# Nanobody design against a YCII-related domain-containing protein

The target is a YCII-related domain-containing protein from Spirosomataceae.

Target sequence, possibly one domain of the protein: MTQYAIIANDATDENALERRTAARTEHLENIKKLKASDNFIKAAAMLNDNGDMCGSIMLMQFEDRAAFDQYLASEAYVTQNVWGEIKVQEVKVAPI

Starting nanobody, numbered sequentially along its chain: QVQLVESGGGLVQAEGSLRLSCLVSGDISRPIMMGWYRQAPGKQREFVARITINDNINYADSVRGRFTISKDNSKKTLYLQMGSLQPEDTAVYYCRLLYDSFYWGQGTQVTVSS

Computed backbone of the complex, before any changes:
């Protein structure tokens, strides 16, 4: 499998956190499915100085880039406009 | 290097139509998603329409039934056909692309007069 990191910052408009909160259930349900199919490695929410969620760090794996693209096209934080900035990077996760 | 160039904006009377185009240049083989956003003066940038790599299409409620998004992969161009335009549709319209990051165009002004 090929491994990918997503580093995303939420949009900066006043409603971004509300959209994240509304999308979170769908996001987590999709992660459970990805975990069951061995596509999910780890994730963390980024926090701002107020302790509010403001971004995401995700580690995932897929057969190839096309499979990753299919996932990202359906990602709740993309489709519900939660993430405003994103970087996709192929990675090698240390086997610890 | 990826660049997005919008065109087709302008001044139009209410109930009129415009077609926006977004030409994608640079080394991208298959965008995961492309879309249109808009920002009216003093307002936050808002979602208008998107089309995914799987041809799934979504619209903001405010434009559903009036706007149509489409793409031509051979021309690397995204379109927004805007019909039944109202003064509230006045904004700078931005093209957005997702591949390894989000890429934005510089925007094209759409002004709808009453």

All structures and changes in binding described here come from a computational model, and none is measured.

## Trial 1: L98F

Should L98F be made in the starting nanobody, our first template, recognition of the target is predicted to deteriorate. In CDR3, leucine rests against target L72, and phenylalanine also reaches target I86 and V88. New hydrogen bonds form to the target backbone, but binder Y37, Q44 and F102 lose contact with target N81, D13 and G84, respectively. The larger ring may gain its contacts by disturbing the fit elsewhere. We keep leucine.

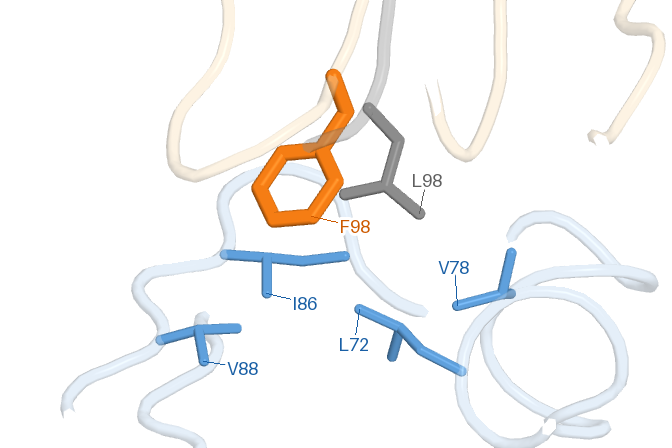
Binder L98F, with the old side chain gray, the new one orange, and target L72, V78, I86 and V88 blue. Only one of the repeated predictions is pictured each time, with dashes for its possible hydrogen bonds; the discussion ignores those that don't recur across predictions.

## Trial 2: S29P, M33L, D100N, S101R

If we introduce S29P, M33L, D100N and S101R, we see tighter predicted binding. Binder N100 keeps the aspartate's backbone-to-backbone hydrogen bond with target strand residue V88 and adds a hydrogen bond to target R65. Binder position 29 still has no stable contact, 33 still meets target V78, and 101 still grazes target I86. The new bond may help, though no change is tested alone. This variant becomes the template.

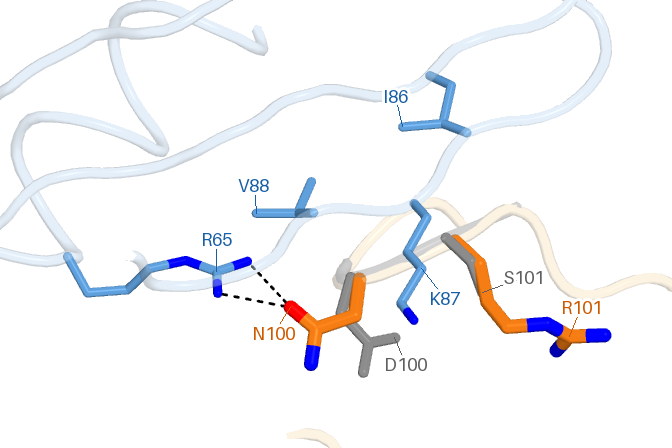
Binder D100N and S101R beside target R65, I86, K87 and V88.

## Trial 3: I32W

With I32W, predicted binding weakens sharply. The CDR1 isoleucine sits against target helix residues D69, L72 and A73, whereas the tryptophan variant cannot be placed reliably. The indole ring is probably too bulky for this spot, and isoleucine stays.

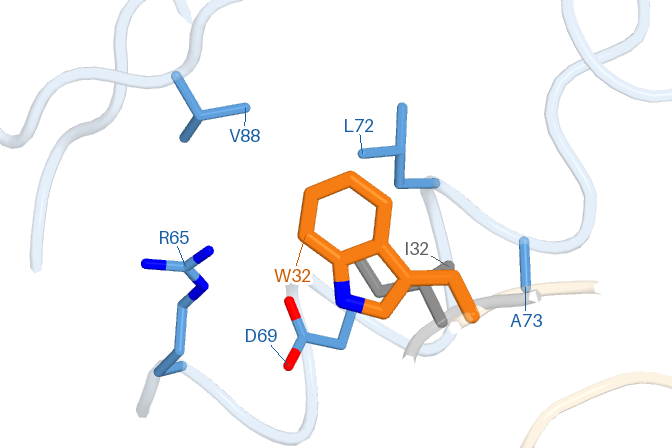
Binder I32W near target R65, D69, L72, A73 and V88.

## Trial 4: R50F, N54F, R96M, F102W

Should R50F, N54F, R96M and F102W be made, recognition is expected to deteriorate greatly. In the template, R50 hydrogen-bonds to target N81 and the T79 backbone, and N54 to target Q70. Phenylalanine side chains can make none of these bonds. The variant has no dependable binding geometry, however, so we cannot divide the blame. All four changes are dropped.

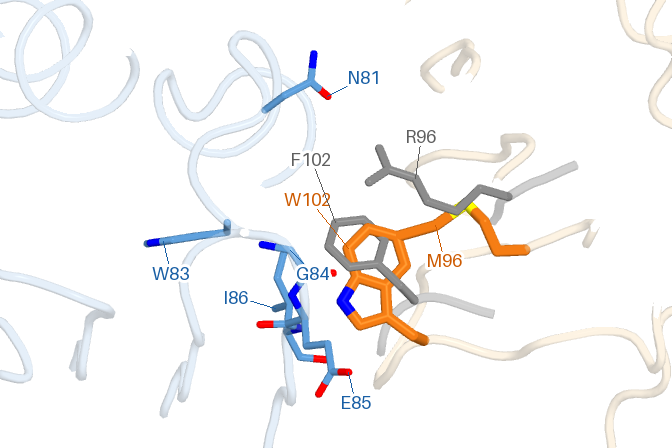
Binder F102W and R96M with target N81, W83, G84, E85 and I86.

## Trial 5: R30K, I53T, Y99F, R101Y

If we introduce R30K, I53T, Y99F and R101Y, we see looser modelled binding. Like tyrosine, binder F99 lies against target R65 and bonds to it through the binder backbone. The other changed positions touch the target lightly at most. CDR2 gains contacts with target A73 and T79, while binder L33, Y37 and Q44 lose theirs with target V78, N81 and D13. That exchange may be unfavorable, and the template stands.

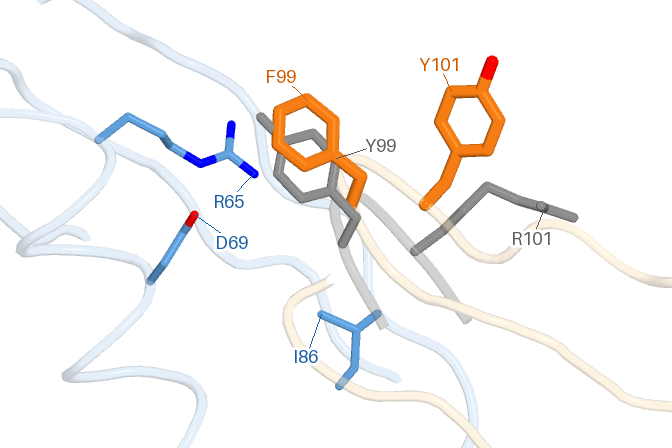
Binder Y99F and R101Y near target R65, D69 and I86.

## Trial 6: L33Y, N100K, R101K, F102W

With L33Y, N100K, R101K and F102W, computed binding weakens greatly. No reliable complex emerges. At binder position 100, lysine would replace a hydrogen-bond partner of target R65 with a repelling positive charge, while the bigger side chains at 33 and 102 could crowd the interface. None is carried forward.

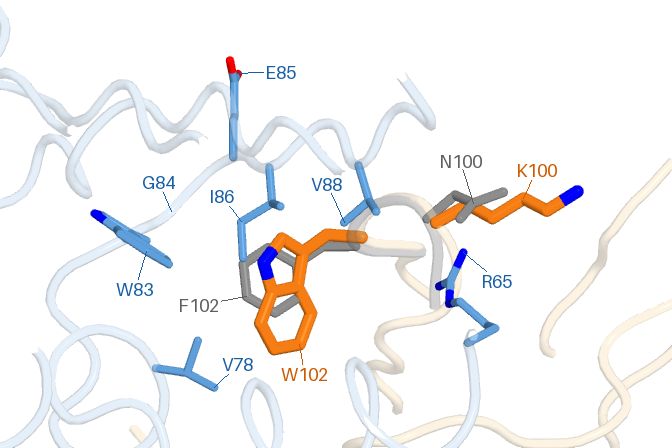
Binder F102W and N100K, laid onto the template's pose, with target R65, W83, G84, E85, I86 and V88.

## Trial 7: I32H, R50N, I53Q, N54L

Should I32H, R50N, I53Q and N54L be made, predicted recognition will deteriorate severely. The nanobody shifts on the target. Binder H32 hydrogen-bonds to target R65 and D69 but gives up isoleucine's nonpolar contacts with L72 and A73. Binder position 50 moves from target T79 and N81 to A73, position 54 from target Q70 to A66, and Y99 loses target R65. The new bonds apparently cannot make up for the old arrangement, so we keep the template.

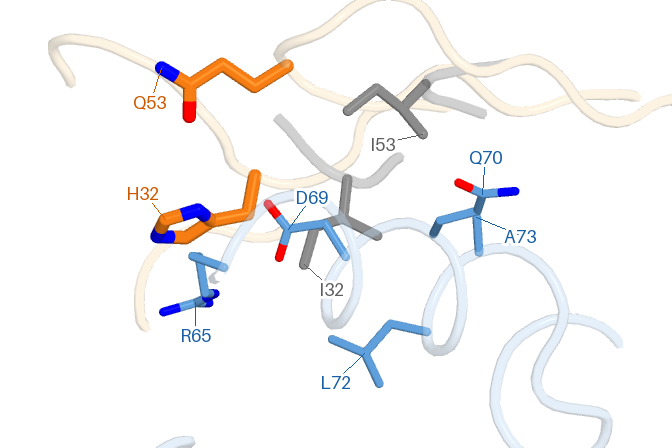
Binder I32H and I53Q beside target R65, D69, Q70, L72 and A73.

## Trial 8: R50K, I53V, N54G, R101G

If we introduce R50K, I53V, N54G and R101G, we expect much looser binding. Binder K50 preserves arginine's contacts and adds a hydrogen bond to the target V78 backbone. However, binder G54 loses the bond to target Q70, and binder L33 and L98 come away from target V78. These losses, perhaps with extra loop flexibility from the glycines, could explain the result. The template is unchanged.

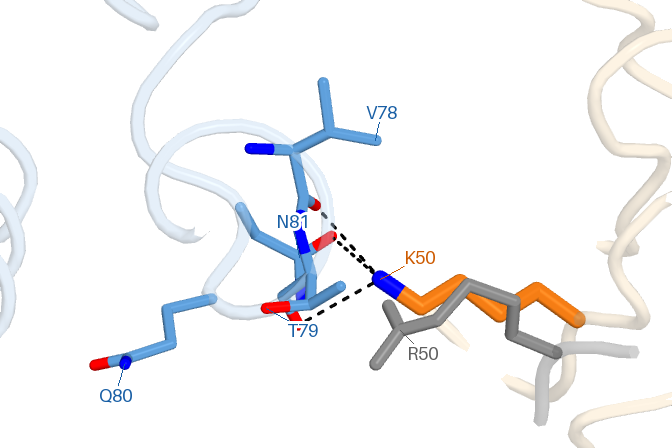
Binder R50K with target V78, T79, Q80 and N81.

## Trial 9: I32V

With I32V, predicted binding holds about steady. Valine is one carbon smaller than isoleucine but meets the same target residues, D69, L72 and A73. Set beside trial 3, this suggests that the helix surface suits a compact, branched side chain. With no clear gain, we retain isoleucine.

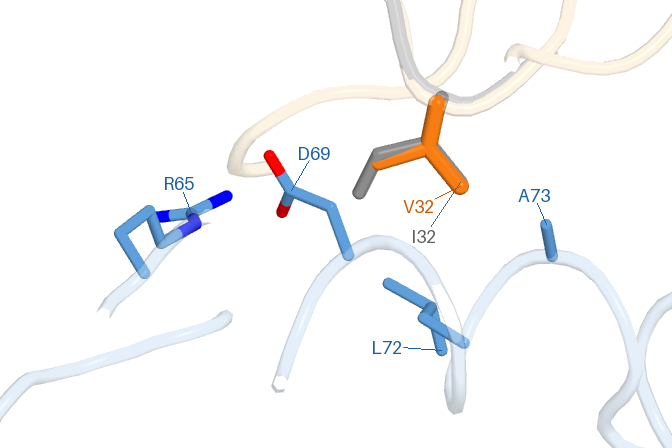
Binder I32V near target R65, D69, L72 and A73.

## Trial 10: Y99Q

Should Y99Q be made, modelled recognition will deteriorate. Tyrosine lies against target R65, with its backbone hydrogen-bonded to that residue, whereas glutamine only brushes target R65, D69 and V88. A side-chain change can thus cost a backbone bond, perhaps by altering how the loop sits. Tyrosine stays.

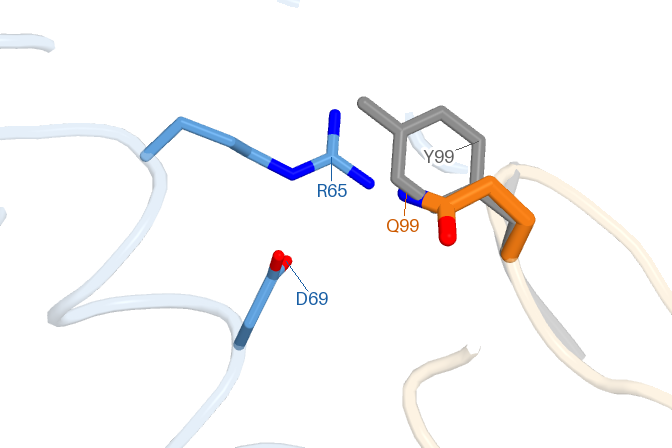
Binder Y99Q beside target R65 and D69.

## Trial 11: I53L, Y99D, N100Y, F102V

If we introduce I53L, Y99D, N100Y and F102V, we see far looser computed binding. In the template, Y99 and N100 hold target R65, and F102 covers target G84, E85 and I86. Replacing them together may undo much of CDR3's grip, although the variant's placement is too uncertain to tell. We discard it.

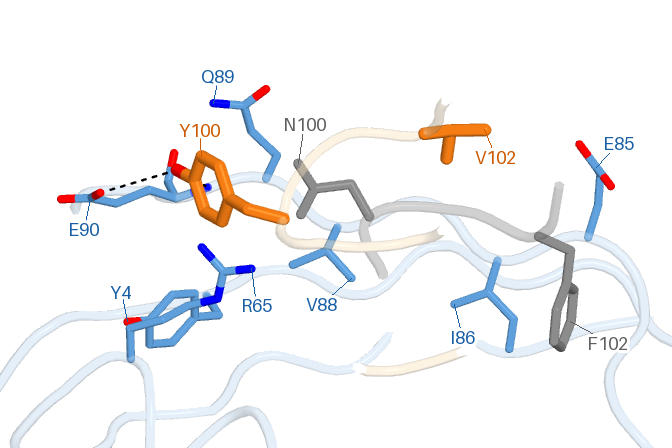
Binder N100Y and F102V near target R65, E85, I86 and V88.

## Trial 12: I32M, L98I, Y99D, R101P

With I32M, L98I, Y99D and R101P, predicted binding weakens severely. The new contacts cannot be assigned with confidence. The template's L98 fits against target L72, V78 and I86, and isoleucine's different branching might spoil that fit. Proline could also distort CDR3 next to its backbone bond with target V88. The template stands.

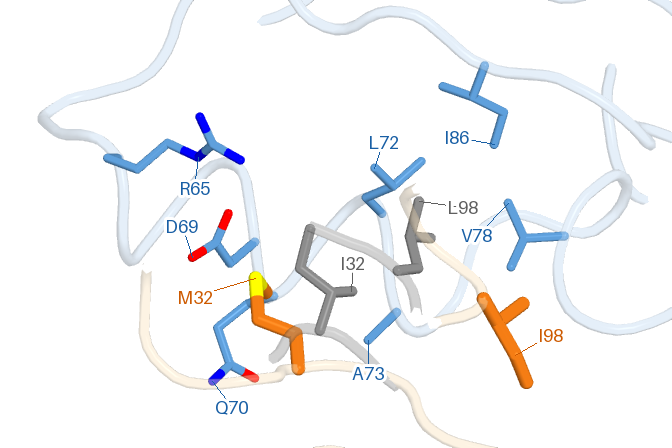
Binder L98I and I32M, laid onto the template's pose, with target D69, L72, A73, V78 and I86.

## Trial 13: R50H, I53V, Y99N, R101K

Should R50H, I53V, Y99N and R101K be made, recognition is predicted to continue roughly unaltered. Binder H50 still touches target T79 but lacks arginine's hydrogen bonds, and binder N99 hydrogen-bonds to target R65 without tyrosine's packing. Binder positions 53 and 101 remain peripheral, and L33 loses target V78. The contacts do not explain why these losses cost so little. We keep the template.

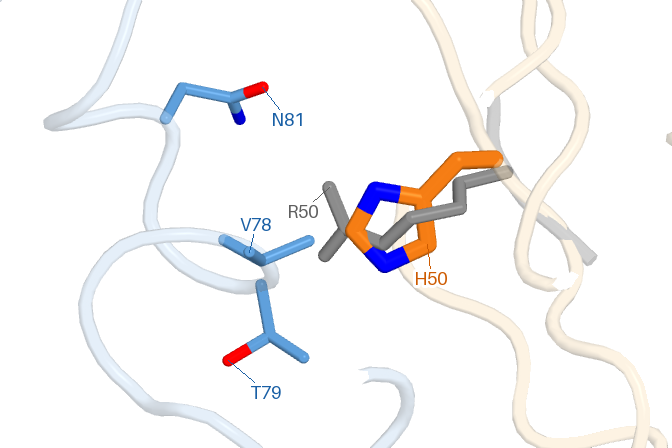
Binder R50H beside target V78, T79 and N81.

## Trial 14: I32M, R96S, Y99K, R101N

If we introduce I32M, R96S, Y99K and R101N, we expect far looser binding. The model finds no trustworthy arrangement. Binder K99 would bring a positive charge near target R65, and binder M32 lacks the branched shape that fits the target helix. Either could contribute, but neither is isolated. No change is kept.

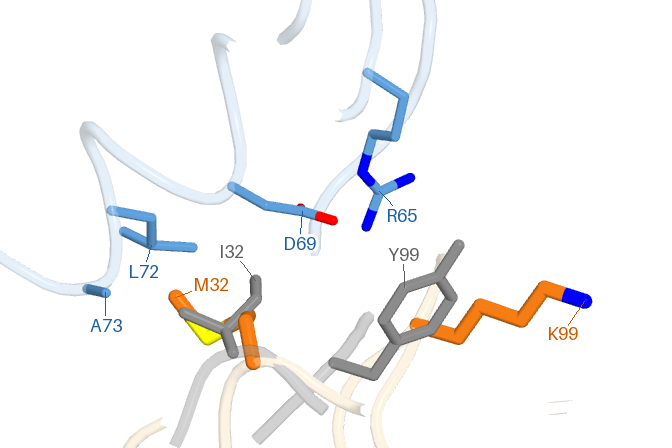
Binder I32M and Y99K with target R65, D69, L72 and A73.

## Trial 15: F102W

With F102W, modelled binding weakens greatly. Phenylalanine lies along target strand residues G84, E85 and I86, where glycine's lack of a side chain may let a ring approach closely. Tryptophan yields no convincing complex, suggesting that it is too large. This change could by itself account for trials 4 and 6, though their other changes may also hurt. Phenylalanine stays.

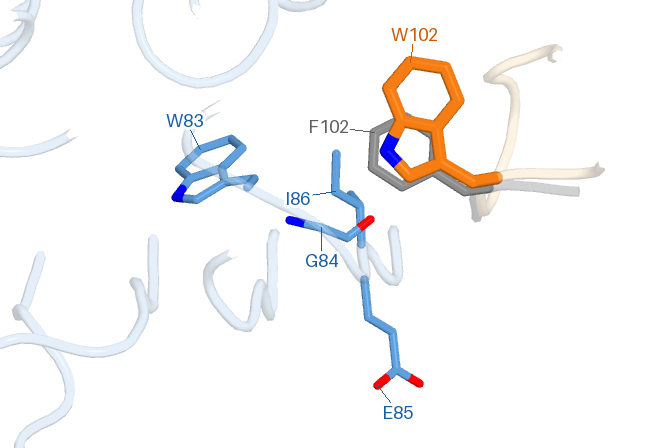
Binder F102W near target W83, G84, E85 and I86.

## Trial 16: N58G

Should N58G be made, predicted recognition will improve. Neither residue at this CDR2 position makes a lasting target contact. Elsewhere, binder L33 loses target V78, and binder R50 loses its bond to target N81, so the contacts do not explain the gain. Glycine might allow a more comfortable backbone conformation. This variant becomes the template.

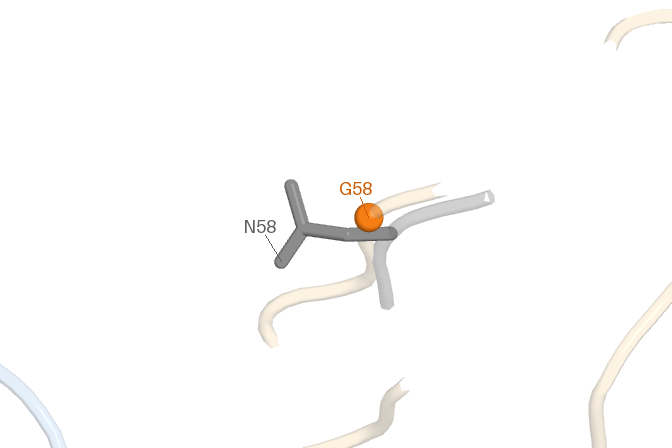
Binder N58G, with no target residue close enough to be drawn.

## Trial 17: R50V, T52R, R96K, L98D

If we introduce R50V, T52R, R96K and L98D, we see much looser predicted binding. The variant cannot be positioned with confidence. Binder D98 would put a charge against nonpolar target L72, V78 and I86, and binder V50 cannot reproduce arginine's bond to the target T79 backbone. Both are plausible costs, and the template stands.

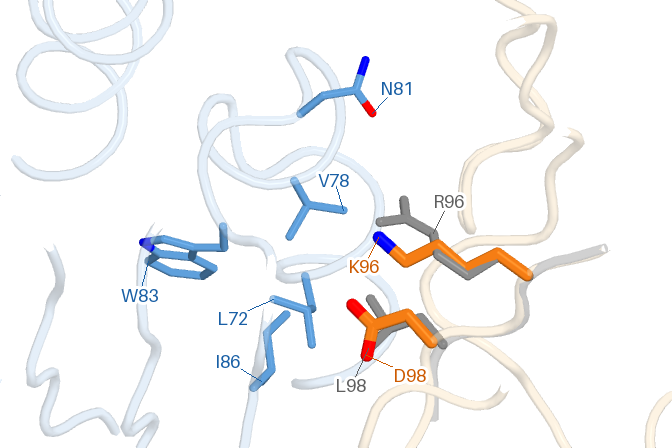
Binder L98D and R96K, laid onto the template's pose, with target L72, V78, N81, W83 and I86.

## Trial 18: R50Q, I53N, N54T, F102L

With R50Q, I53N, N54T and F102L, computed binding weakens sharply. Binder positions 50 and 54 lose their hydrogen bonds to target T79 and Q70. Binder L102 reaches target G84 and I86 but no longer E85, and binder Y99 releases target R65. New packing between binder Y37 and target N81 seems too little to compensate. We drop these changes.

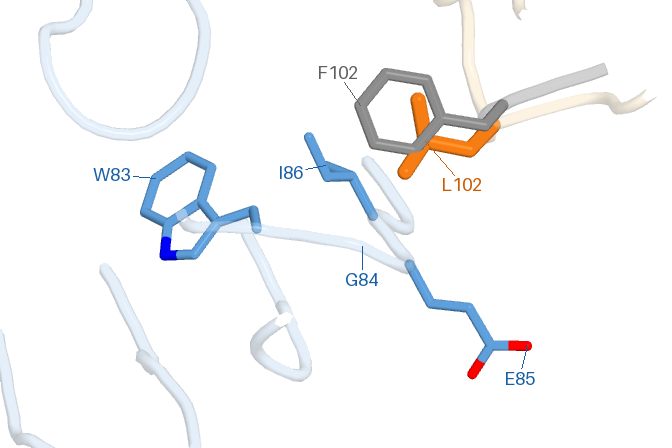
Binder F102L beside target W83, G84, E85 and I86.

## The resulting design

The best design comes from trial 16. It carries S29P, M33L, N58G, D100N and S101R, and is predicted to bind far better than the start, with a confidently modelled interface.

Final sequence: QVQLVESGGGLVQAEGSLRLSCLVSGDIPRPILMGWYRQAPGKQREFVARITINDNIGYADSVRGRFTISKDNSKKTLYLQMGSLQPEDTAVYYCRLLYNRFYWGQGTQVTVSS

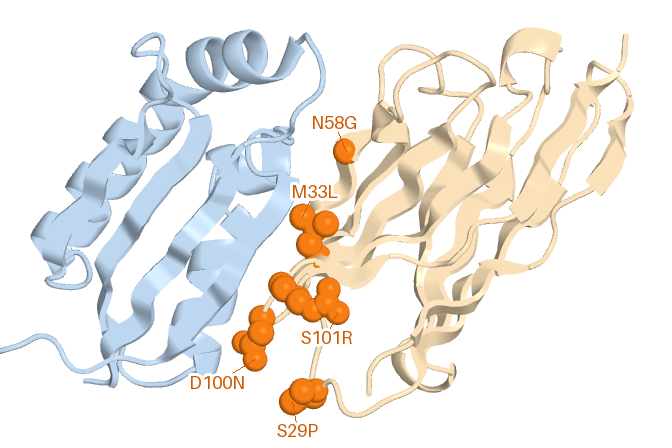
The whole final complex, with the target pale blue, the binder pale orange and the side chains that differ from the start as orange spheres.

## What this target wants from a binder

The predictions favor nonpolar side chains of closely matched size. Binder position 32 suits isoleucine or valine against target D69, L72 and A73. Binder position 98 suits leucine against target L72, V78 and I86, and 102 suits phenylalanine along target G84 to I86.

Around these, the favored design makes polar contacts. Binder Y99 and N100 engage target R65, and N100 pairs backbones with target V88. Binder R50 bonds to the target T79 backbone, and binder N54 to target Q70. Framework Y37 and F47 meet target N81, while framework Q44 meets target D13. There is some latitude, since binder H50 and N99 are tolerated in one combination. Glycine is favored at binder position 58 despite having no stable contact.

The predictions argue against tryptophan at binder position 32 or 102, phenylalanine at 98 and glutamine at 99. Less certainly, because these appear only in combinations, they discourage a charge at 98, lysine near target R65 and loss of the bond to target Q70.